# Fitting an antibody to a polar strand surface

How does a binder grip a surface that water already suits? This site on the phosphoribosylaminoimidazole carboxylase ATPase subunit from Epsilonproteobacteria mixes polar and charged side chains with a few hydrophobic ones, spread across strands and loops. Every polar group buried there gives up water and needs something in return.

Target: MKNSNLFEIEQLPQIDSEIFETLIKHKNVTVKKIISNTLKTPQTFVQEEDEFVVLLKGCAKIEINGEIKKLKAGDWLFIPANTTHTLIKTKKTAVWLAVYIY

Starting antibody Fv: VH: QVQLPESGPRLVKPSETLSLTCSVSGESISSRHKAWTWIRQHPGKGLEWIGNIFADGSTDYSPSLKTRLTISIDTSKNQFYLRLNSATAADTAVYYCARGIIIQSGGEKLAYIIDVWGQGTTVTVSS VL: DIVMTQSPLSLPVTPGEPASISCRSSQSLKGKNRFNILDWYLQKPGQSPQLLIYLGKFQASGVPDRFSGSGSGTYFTLKISRVEAEDVGVYYCMQSVQASSTFGQGTKVEIK

The two are predicted to dock like this:
């Protein structure tokens, strides 16, 4: 089995883009690693699942329910199901862990 | 704030080309995950989707208009365009340009939703 | 193309009362992750259309809570819990599950 390290980046996405990697799918839980490379174009998301997301590396700006939140490494958010949110930008390479719960 | 004024001739003669410009302000038209859209509304009638163009130049066209329709983009001018050849009186309408934005779920595209509309411009096709 | 059929086409209302508009599609509007790719727009008199509801159920920014969307698959409903005079206009459903988007015919809401 390969070492499992969230900070290990095998493939850096293009500038202004992201890669989503599913790490675990188990019962009602999906865990994904997300790599954002210097995102400048806002990206809008919505899920049927509740989402716990933590920023592990880099900096980000997110809008949720009309509020702008600035995140640094170690910061996390809980985003309830059916809540639209917009990732406005990231600085440098951002690494996220997202947990989706049905 | 993103604004999408439409411009172009208000009167077009039958058999000529209907040409409109949408000037985008407040955002670069080369932004990823946008569908730059044309929609029209005939007098006393409902909305009809015409088509859209993406920053990479790819297009989606209404099947009923496809043979006469060209949508193009000029990123240096921050504009996109509608050309409808061989105009007839049936092309008389209010024409809107609009912005479609992508909505994602878990990194996958769900849809483009139209969140910003231009003010509309009336084009009459008449002798 | 997916055909979108609205009912009713004309809806006279009394302010303060509820209103309901339906939209049927010739094919399922479910996309990936089971969201329905169905939006609702309002065109107030003399104005451009504006987005009210997207993906069948989510309110667009600035839309009052009295507007709600529901439905799945091929049948969708827009509800106004208490109609206000400013709610008059033509309501459209639209699908974008396919590359070729289509609108319903519109429902004209007007004060009795």
């Amino acid at each position: 089995m390969k070492n499992s390290n969230l900070f290990e980046i095998e493939q850096l996405p293009q500038i202004d883009s992201e890669i989503f990697e599913t790490l675990i799918k188990h019962k009602n839980v999906t865990v994904k690693k997300i790599i954002s490379n210097t995102l400048k174009t806002p990206q809008t998301f919505v899920q049927e699942e509740d989402e716990f997301v933590v920023l592990l590396k880099g900096c980000a700006k997110i809008e949720i329910n009309g509020e702008i939140k600035k995140l640094k490494a170690g910061d996390w958010l809980f985003i309830p199901a059916n809540t639209t949110h917009t990732l406005i930008k990231t600085k440098k390479t951002a690494v996220w862990l997202a947990v989706y719960i049905y | 704030q993103v604004q999408l004024p439409e411009s172009g001739p208000r009167l077009v003669k039958p058999s000529e080309t209907l040409s409109l410009t949408c000037s985008v302000s407040g955002e670069s038209i080369s932004s990823r995950h946008k569908a730059w859209t044309w929609i029209r509304q005939h007098p006393g009638k409902g909305l009809e989707w015409i088509g859209n163009i993406f920053a990479d130049g790819s297009t989606d066209y209404s099947p009923s208009l496809k043979t006469r329709l060209t949508i193009s983009i000029d990123t240096s001018k921050n504009q996109f365009y509608l050309r409808l050849n061989s105009a007839t009186a049936a092309d008389t309408a209010v024409y809107y340009c609009a912005r479609g934005i992508i909505i994602q779920s878990g990194g996958e595209k769900l849809a483009y939703i139209i969140d910003v509309w231009g003010q509309g411009t009336t084009v009459t096709v008449s002798s | 193309d997916i055909v979108m059929t609205q009912s009713p086409l004309s809806l006279p209302v009394t302010p303060g009362e509820p209103a309901s508009i339906s939209c049927r599609s010739s094919q399922s509007l479910k996309g990936k992750n089971r969201f329905n790719i169905l939006d609702w727009y309002l065109q107030k008199p003399g104005q451009s259309p504006q987005l009210l509801i997207y993906l069948g159920k989510f309110q667009a920014s600035g839309v009052p809570d009295r507007f709600s969307g529901s439905g799945s698959g091929t049948y969708f409903t827009l509800k106004i819990s208490r109609v206000e005079a400013e709610d008059v206009g033509v309501y459209y459903c639209m699908q974008s599950v396919q590359a070729s988007s289509t609108f319903g015919q519109g429902t004209k809401v007007e004060i009795k």

Every structure and verdict on binding here comes from prediction, not measurement. Numbering is sequential along each chain. Binder residues carry VH or VL, and all others belong to the target.

## VH Q104Y

Problem: Is the binder improved by VH Q104Y, in CDR-H3?

Solution: It appears not; predicted binding is unchanged. Tyrosine keeps the backbone hydrogen bonds to target T44 and V46 and the contact with F45, while trading a hydrogen bond to Q43 for packing. VH G106 loses its bond to K32. The starting design remains the baseline.

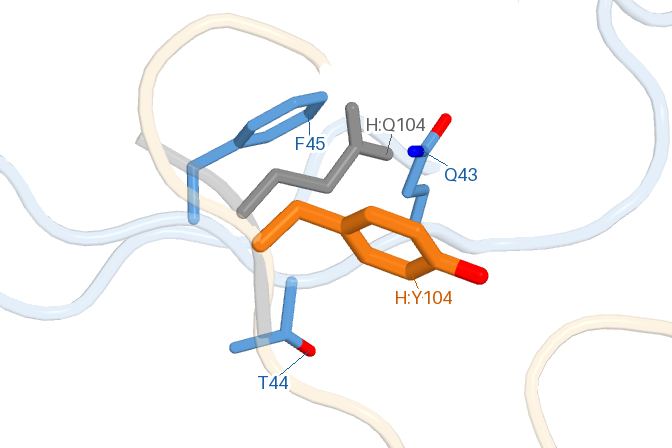
VH Q104Y beside target Q43, T44 and F45, with the old side chain gray, the new one orange and target residues blue. Here and below, any dashes link polar atoms that lie close in one sampled model; the text goes by what most predictions agree on, which may be fewer bonds.

## VH I103F/G106E

Problem: Where does VH I103F/G106E stand against the baseline?

Solution: Far behind in predicted binding. Originally, the isoleucine rests against target T44 and the glycine backbone bonds to K32. The variant cannot be placed reliably on the target, and neither CDR-H3 mutation can be blamed alone.

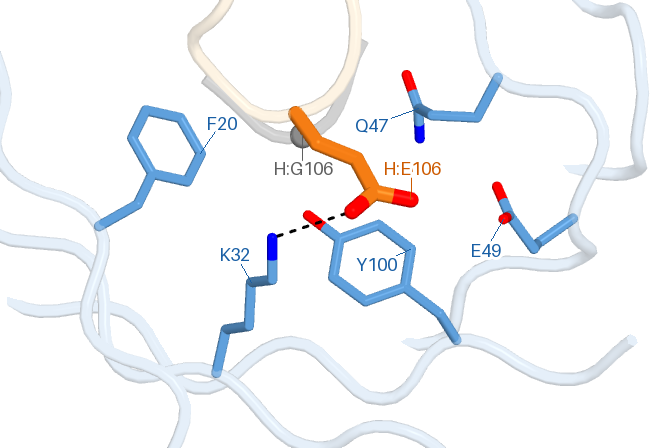
VH G106E among target F20, K32, Q47, E49 and Y100.

## VH I101V

Problem: Would VH I101V disrupt binding?

Solution: No, modelled binding looks undisturbed. Neither isoleucine nor the shorter valine touches the target consistently from this CDR-H3 position, so probably little is at stake. The baseline stays.

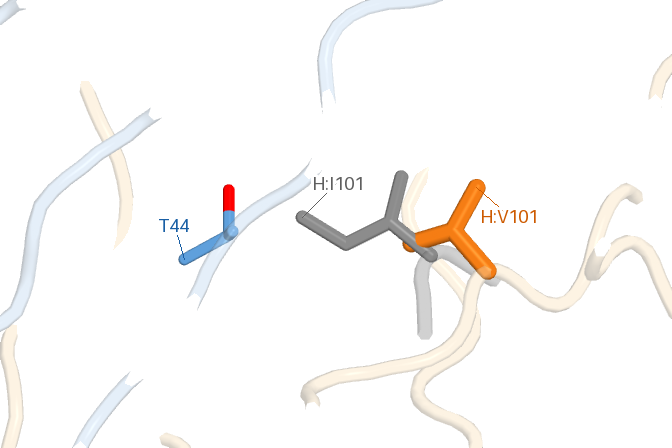
VH I101V with target T44.

## VH I101V/S105K

Problem: Does VH I101V/S105K improve the binder?

Solution: It appears not; predicted binding worsens. Valine only grazes target T44. Lysine meets Q47 and forms a salt bridge with E49, but serine's hydrogen bond to the V46 backbone disappears, as does the bond from VH G106 to K32. Since valine alone is neutral, lysine is the likelier cause: an exposed ion pair may not repay those bonds.

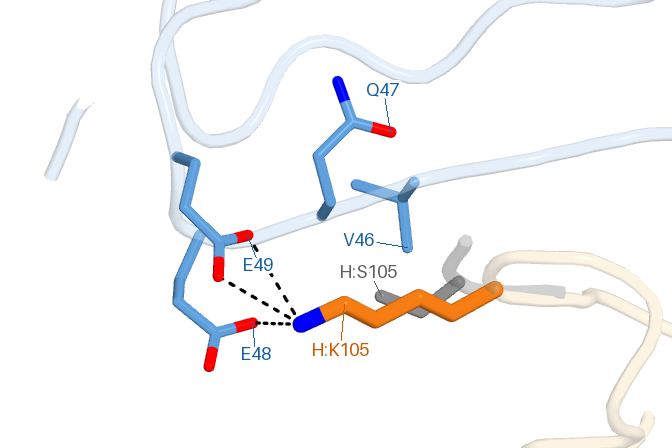
VH S105K beside target V46, Q47, E48 and E49.

## VH S31R

Problem: How does VH S31R, in CDR-H1, compare with the baseline?

Solution: The predictions put them level. Serine hardly reaches target T41, whereas arginine lies against it, hydrogen-bonds to it and forms a salt bridge with D16. Desolvating and ordering a long side chain may cancel the gain. Serine stays.

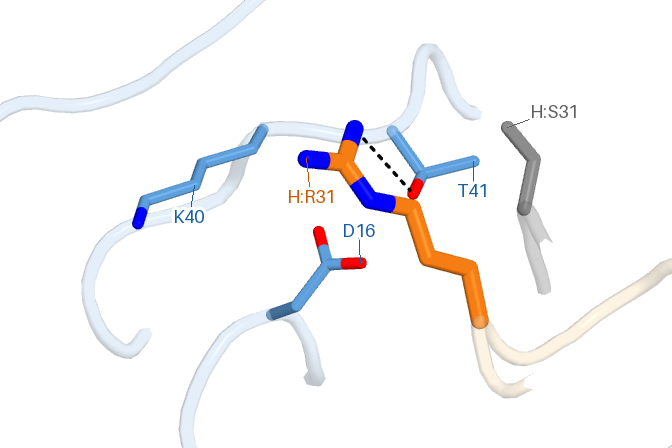
VH S31R with target D16, K40 and T41.

## VL F58L

Problem: Would VL F58L, in CDR-L2, disrupt binding?

Solution: No, it enhances predicted binding and joins the baseline. Phenylalanine presses against target V46 and N82, while leucine merely brushes these and T84. VH I103 shifts from T44 to V46, VH R32 gains a bond to the D16 backbone, and VH G106 loses its bond to K32. The smaller side chain may let the loops settle, though the contacts offer no clear explanation.

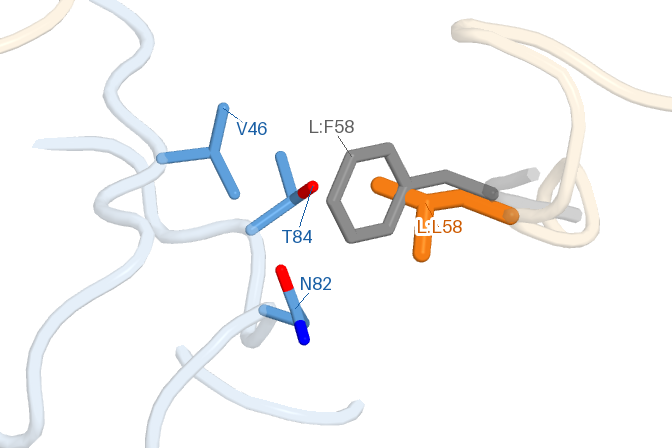
VL F58L beside target V46, N82 and T84.

## VH G106L

Problem: Is the binder improved by VH G106L?

Solution: It appears so; predicted binding strengthens, and the mutation is kept. In this baseline, glycine offers a backbone hydrogen bond to target Q47. Leucine instead nestles against K32, Q47 and Y100, plausibly covering the ring and the nonpolar stems of the polar side chains. Elsewhere, VL K57 gains a salt bridge with E48, and VH S105 loses a bond to Q47.

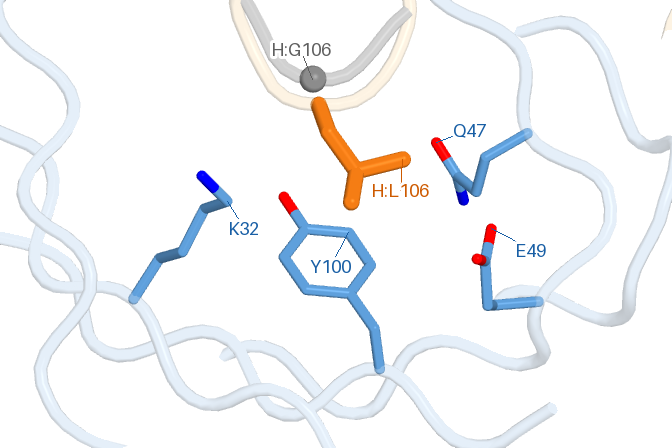
VH G106L among target K32, Q47, E49 and Y100.

## VH K34Y/Q104Y

Problem: Where does VH K34Y/Q104Y stand against the baseline?

Solution: Ahead in predicted binding, so both mutations carry forward. In CDR-H1, VH K34 skims target T41 and P42, and its replacement skims only P42. VH Y104 again exchanges the Q43 hydrogen bond for packing and preserves the backbone pairing. VH S31 and VH R32 gain bonds to T41 and Q14 respectively, while VH L106 loses its packing against K32. VH Q104Y alone is neutral on the starting design, but the baseline has changed, so the credit stays with the pair.

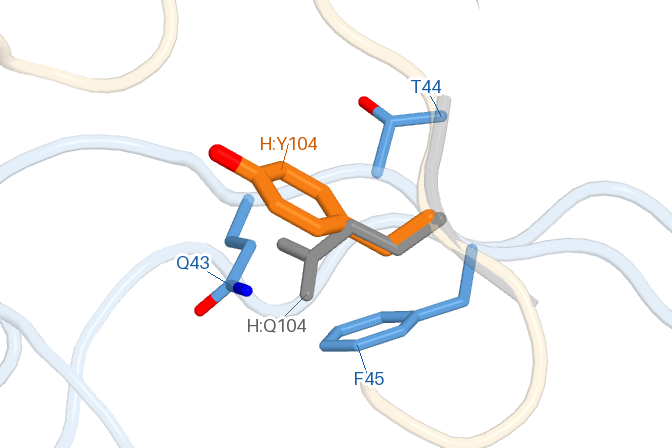
VH Q104Y with target Q43, T44 and F45.

## VH I103M

Problem: Would VH I103M disrupt binding?

Solution: No, computed binding holds steady. Isoleucine now touches target T44 and V46 lightly, while methionine sits firmly against both and T84. VH R32 turns from Q14 to D16, and VH S31 releases T41. Gains and losses may balance, and isoleucine stays.

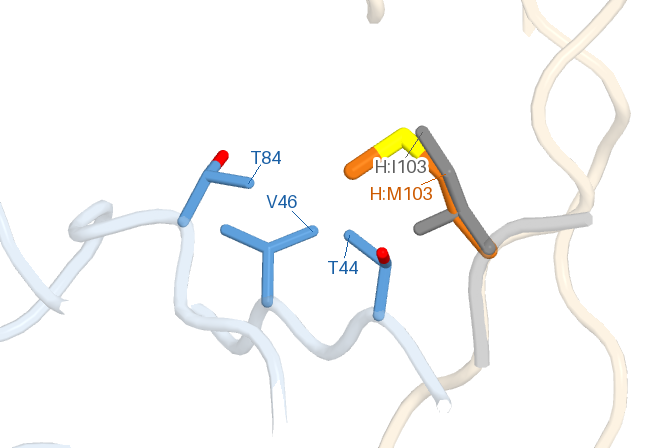
VH I103M beside target T44, V46 and T84.

## VH H33K/VL L55M

Problem: Does VH H33K/VL L55M improve the binder?

Solution: It appears not; predicted binding falls sharply. Lysine lies against target T41 and Q43 but lacks histidine's hydrogen bond to the D16 backbone. In CDR-L2, methionine loses leucine's faint contact with V46. Contacts shift elsewhere too, and the two mutations' effects cannot be separated.

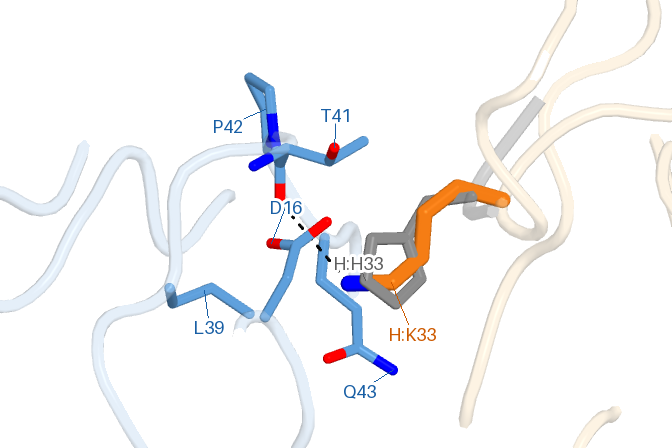
VH H33K with target D16, T41, P42 and Q43.

## VH I103Q

Problem: How does VH I103Q compare with the baseline?

Solution: It falls behind in predicted binding. Like isoleucine, glutamine only grazes target T44 and V46, and it also brushes T84. CDR-H1 rearranges, with VH H33 losing its bond to D16. Since the similarly sized methionine is tolerated, the likely cost is a polar amide left without a partner beside V46.

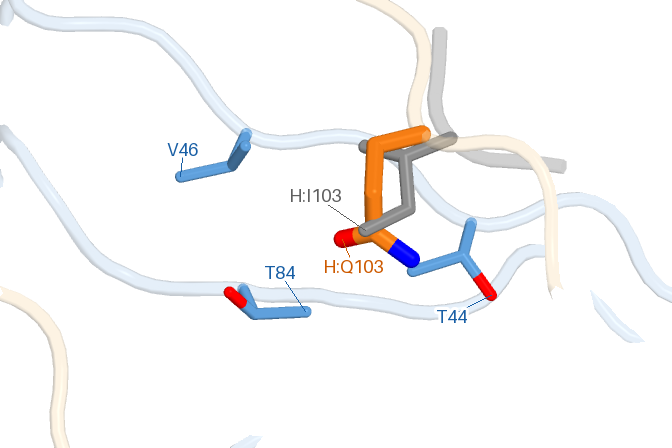
VH I103Q beside target T44, V46 and T84.

## VH L106E

Problem: Would VH L106E disrupt binding?

Solution: Yes, modelled binding is severely disrupted. Glutamate keeps contact with target Y100 and forms a salt bridge with K32, but gives up packing against Q47 and approaches the negative E49. VL R34 also loses its packing against Y102. Repulsion and desolvation probably outweigh the new ion pair.

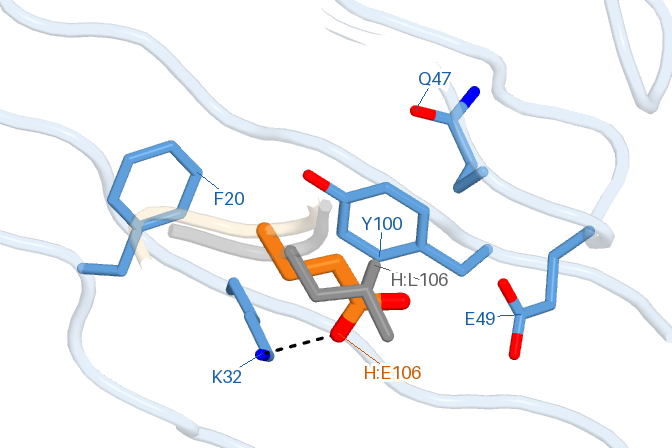
VH L106E among target F20, K32, Q47, E49 and Y100.

## VH H33Q

Problem: Is the binder improved by VH H33Q?

Solution: It appears not; predicted binding is about the same, and histidine stays. Glutamine exchanges contacts with target D16 and Q43 for packing against T41 and P42. VH R32 leaves Q14 and takes up D16 with a salt bridge, perhaps compensating. Histidine's bond to D16 thus looks dispensable.

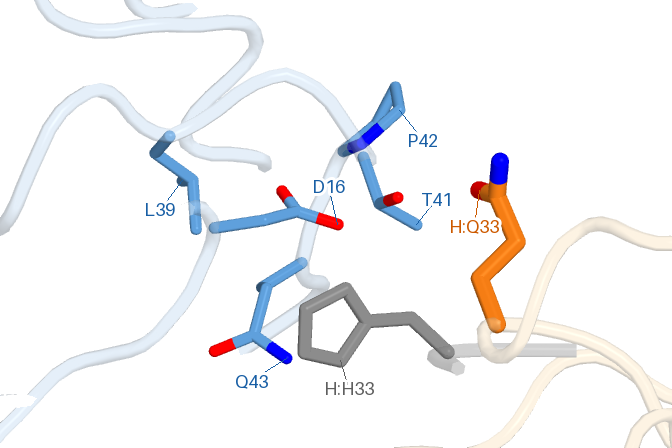
VH H33Q with target D16, T41, P42 and Q43.

## VH L106P

Problem: Where does VH L106P stand against the baseline?

Solution: Behind it in computed binding. Proline retains target Y100 but contacts F20 in place of Q47. Though nonpolar, its compact ring may cover this patch less well or constrain the loop unfavorably.

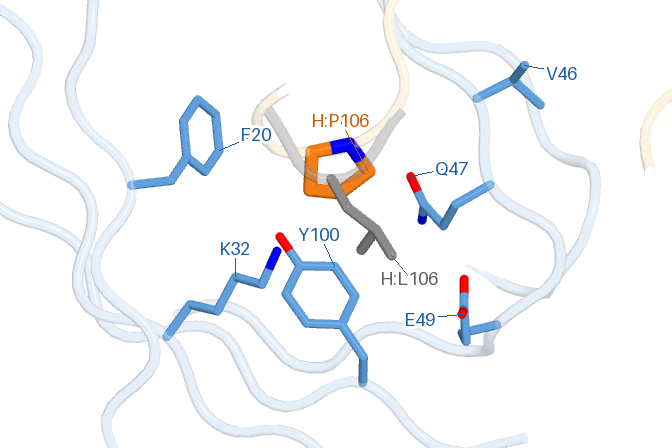
VH L106P among target F20, K32, Q47 and Y100.

## VH I101M

Problem: Would VH I101M disrupt binding?

Solution: No, predicted binding looks undisturbed. In this baseline isoleucine leans on target T44, and methionine does likewise, suggesting that either hydrophobic shape serves. CDR-H1 reshuffles its contacts around Q14, D16 and T41. Isoleucine stays.

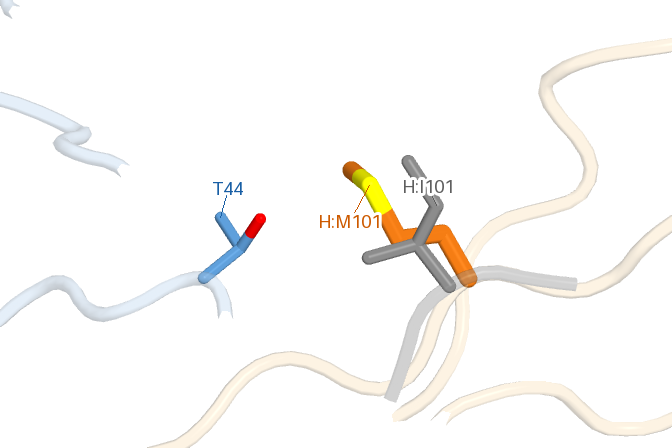
VH I101M with target T44.

## VH L106A

Problem: Does VH L106A improve the binder?

Solution: It appears not; modelled binding weakens. Where leucine sits against target Q47 and Y100, alanine scarcely reaches them, F20 or K32. VL R34 also loses its salt bridge with E49. A methyl group seems too small for this space.

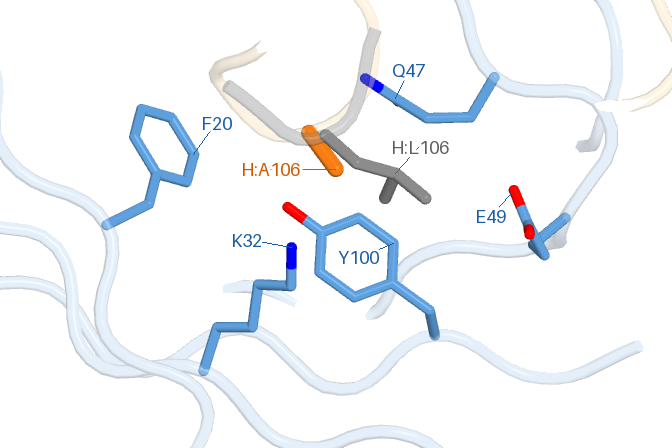
VH L106A among target F20, K32, Q47, E49 and Y100.

## VH K34Y/Q104Y/G106L with VL F58L

The best design carries these four mutations. Its interface is confidently modelled, and its predicted binding is far better than the starting design's.

Sequence: VH: QVQLPESGPRLVKPSETLSLTCSVSGESISSRHYAWTWIRQHPGKGLEWIGNIFADGSTDYSPSLKTRLTISIDTSKNQFYLRLNSATAADTAVYYCARGIIIYSLGEKLAYIIDVWGQGTTVTVSS VL: DIVMTQSPLSLPVTPGEPASISCRSSQSLKGKNRFNILDWYLQKPGQSPQLLIYLGKLQASGVPDRFSGSGSGTYFTLKISRVEAEDVGVYYCMQSVQASSTFGQGTKVEIK

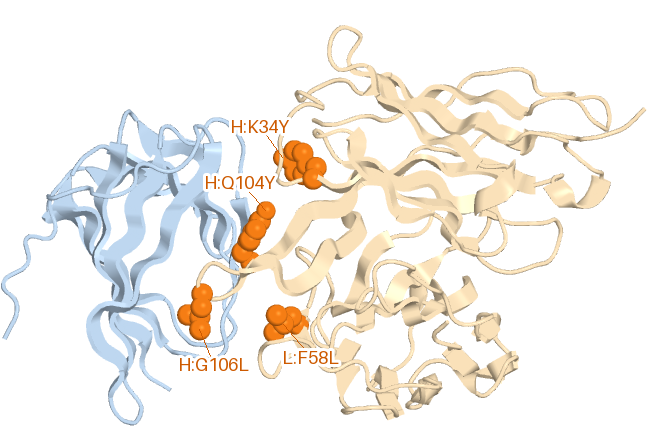
The whole final complex, with the target pale blue, the binder pale orange and side chains that differ from the start as orange spheres.

## What does this target want?

The predictions favor a CDR-H3 that pairs with the target's strand. VH position 104, as glutamine or tyrosine, bonds backbone to backbone with T44 and V46, while the small, polar VH S105 bonds to the V46 backbone. VH position 106 does best with leucine reaching Q47 and Y100, and hydrophobic side chains suit VH positions 101 and 103.

Around this core, CDR-H1 supplies hydrogen bonds, VL F35 covers V46 through E48, VL Y54 bonds to T84, and the positive VL R34 and VL K57 meet the acidic patch at E48 and E49. Leucine is favored over phenylalanine at VL position 58.

The predictions argue against acidic, tiny or ring-constrained residues at VH position 106, glutamine at VH position 103, the VH H33K/VL L55M pair and probably lysine at VH position 105. An added salt bridge is, by itself, no promise of better predicted binding.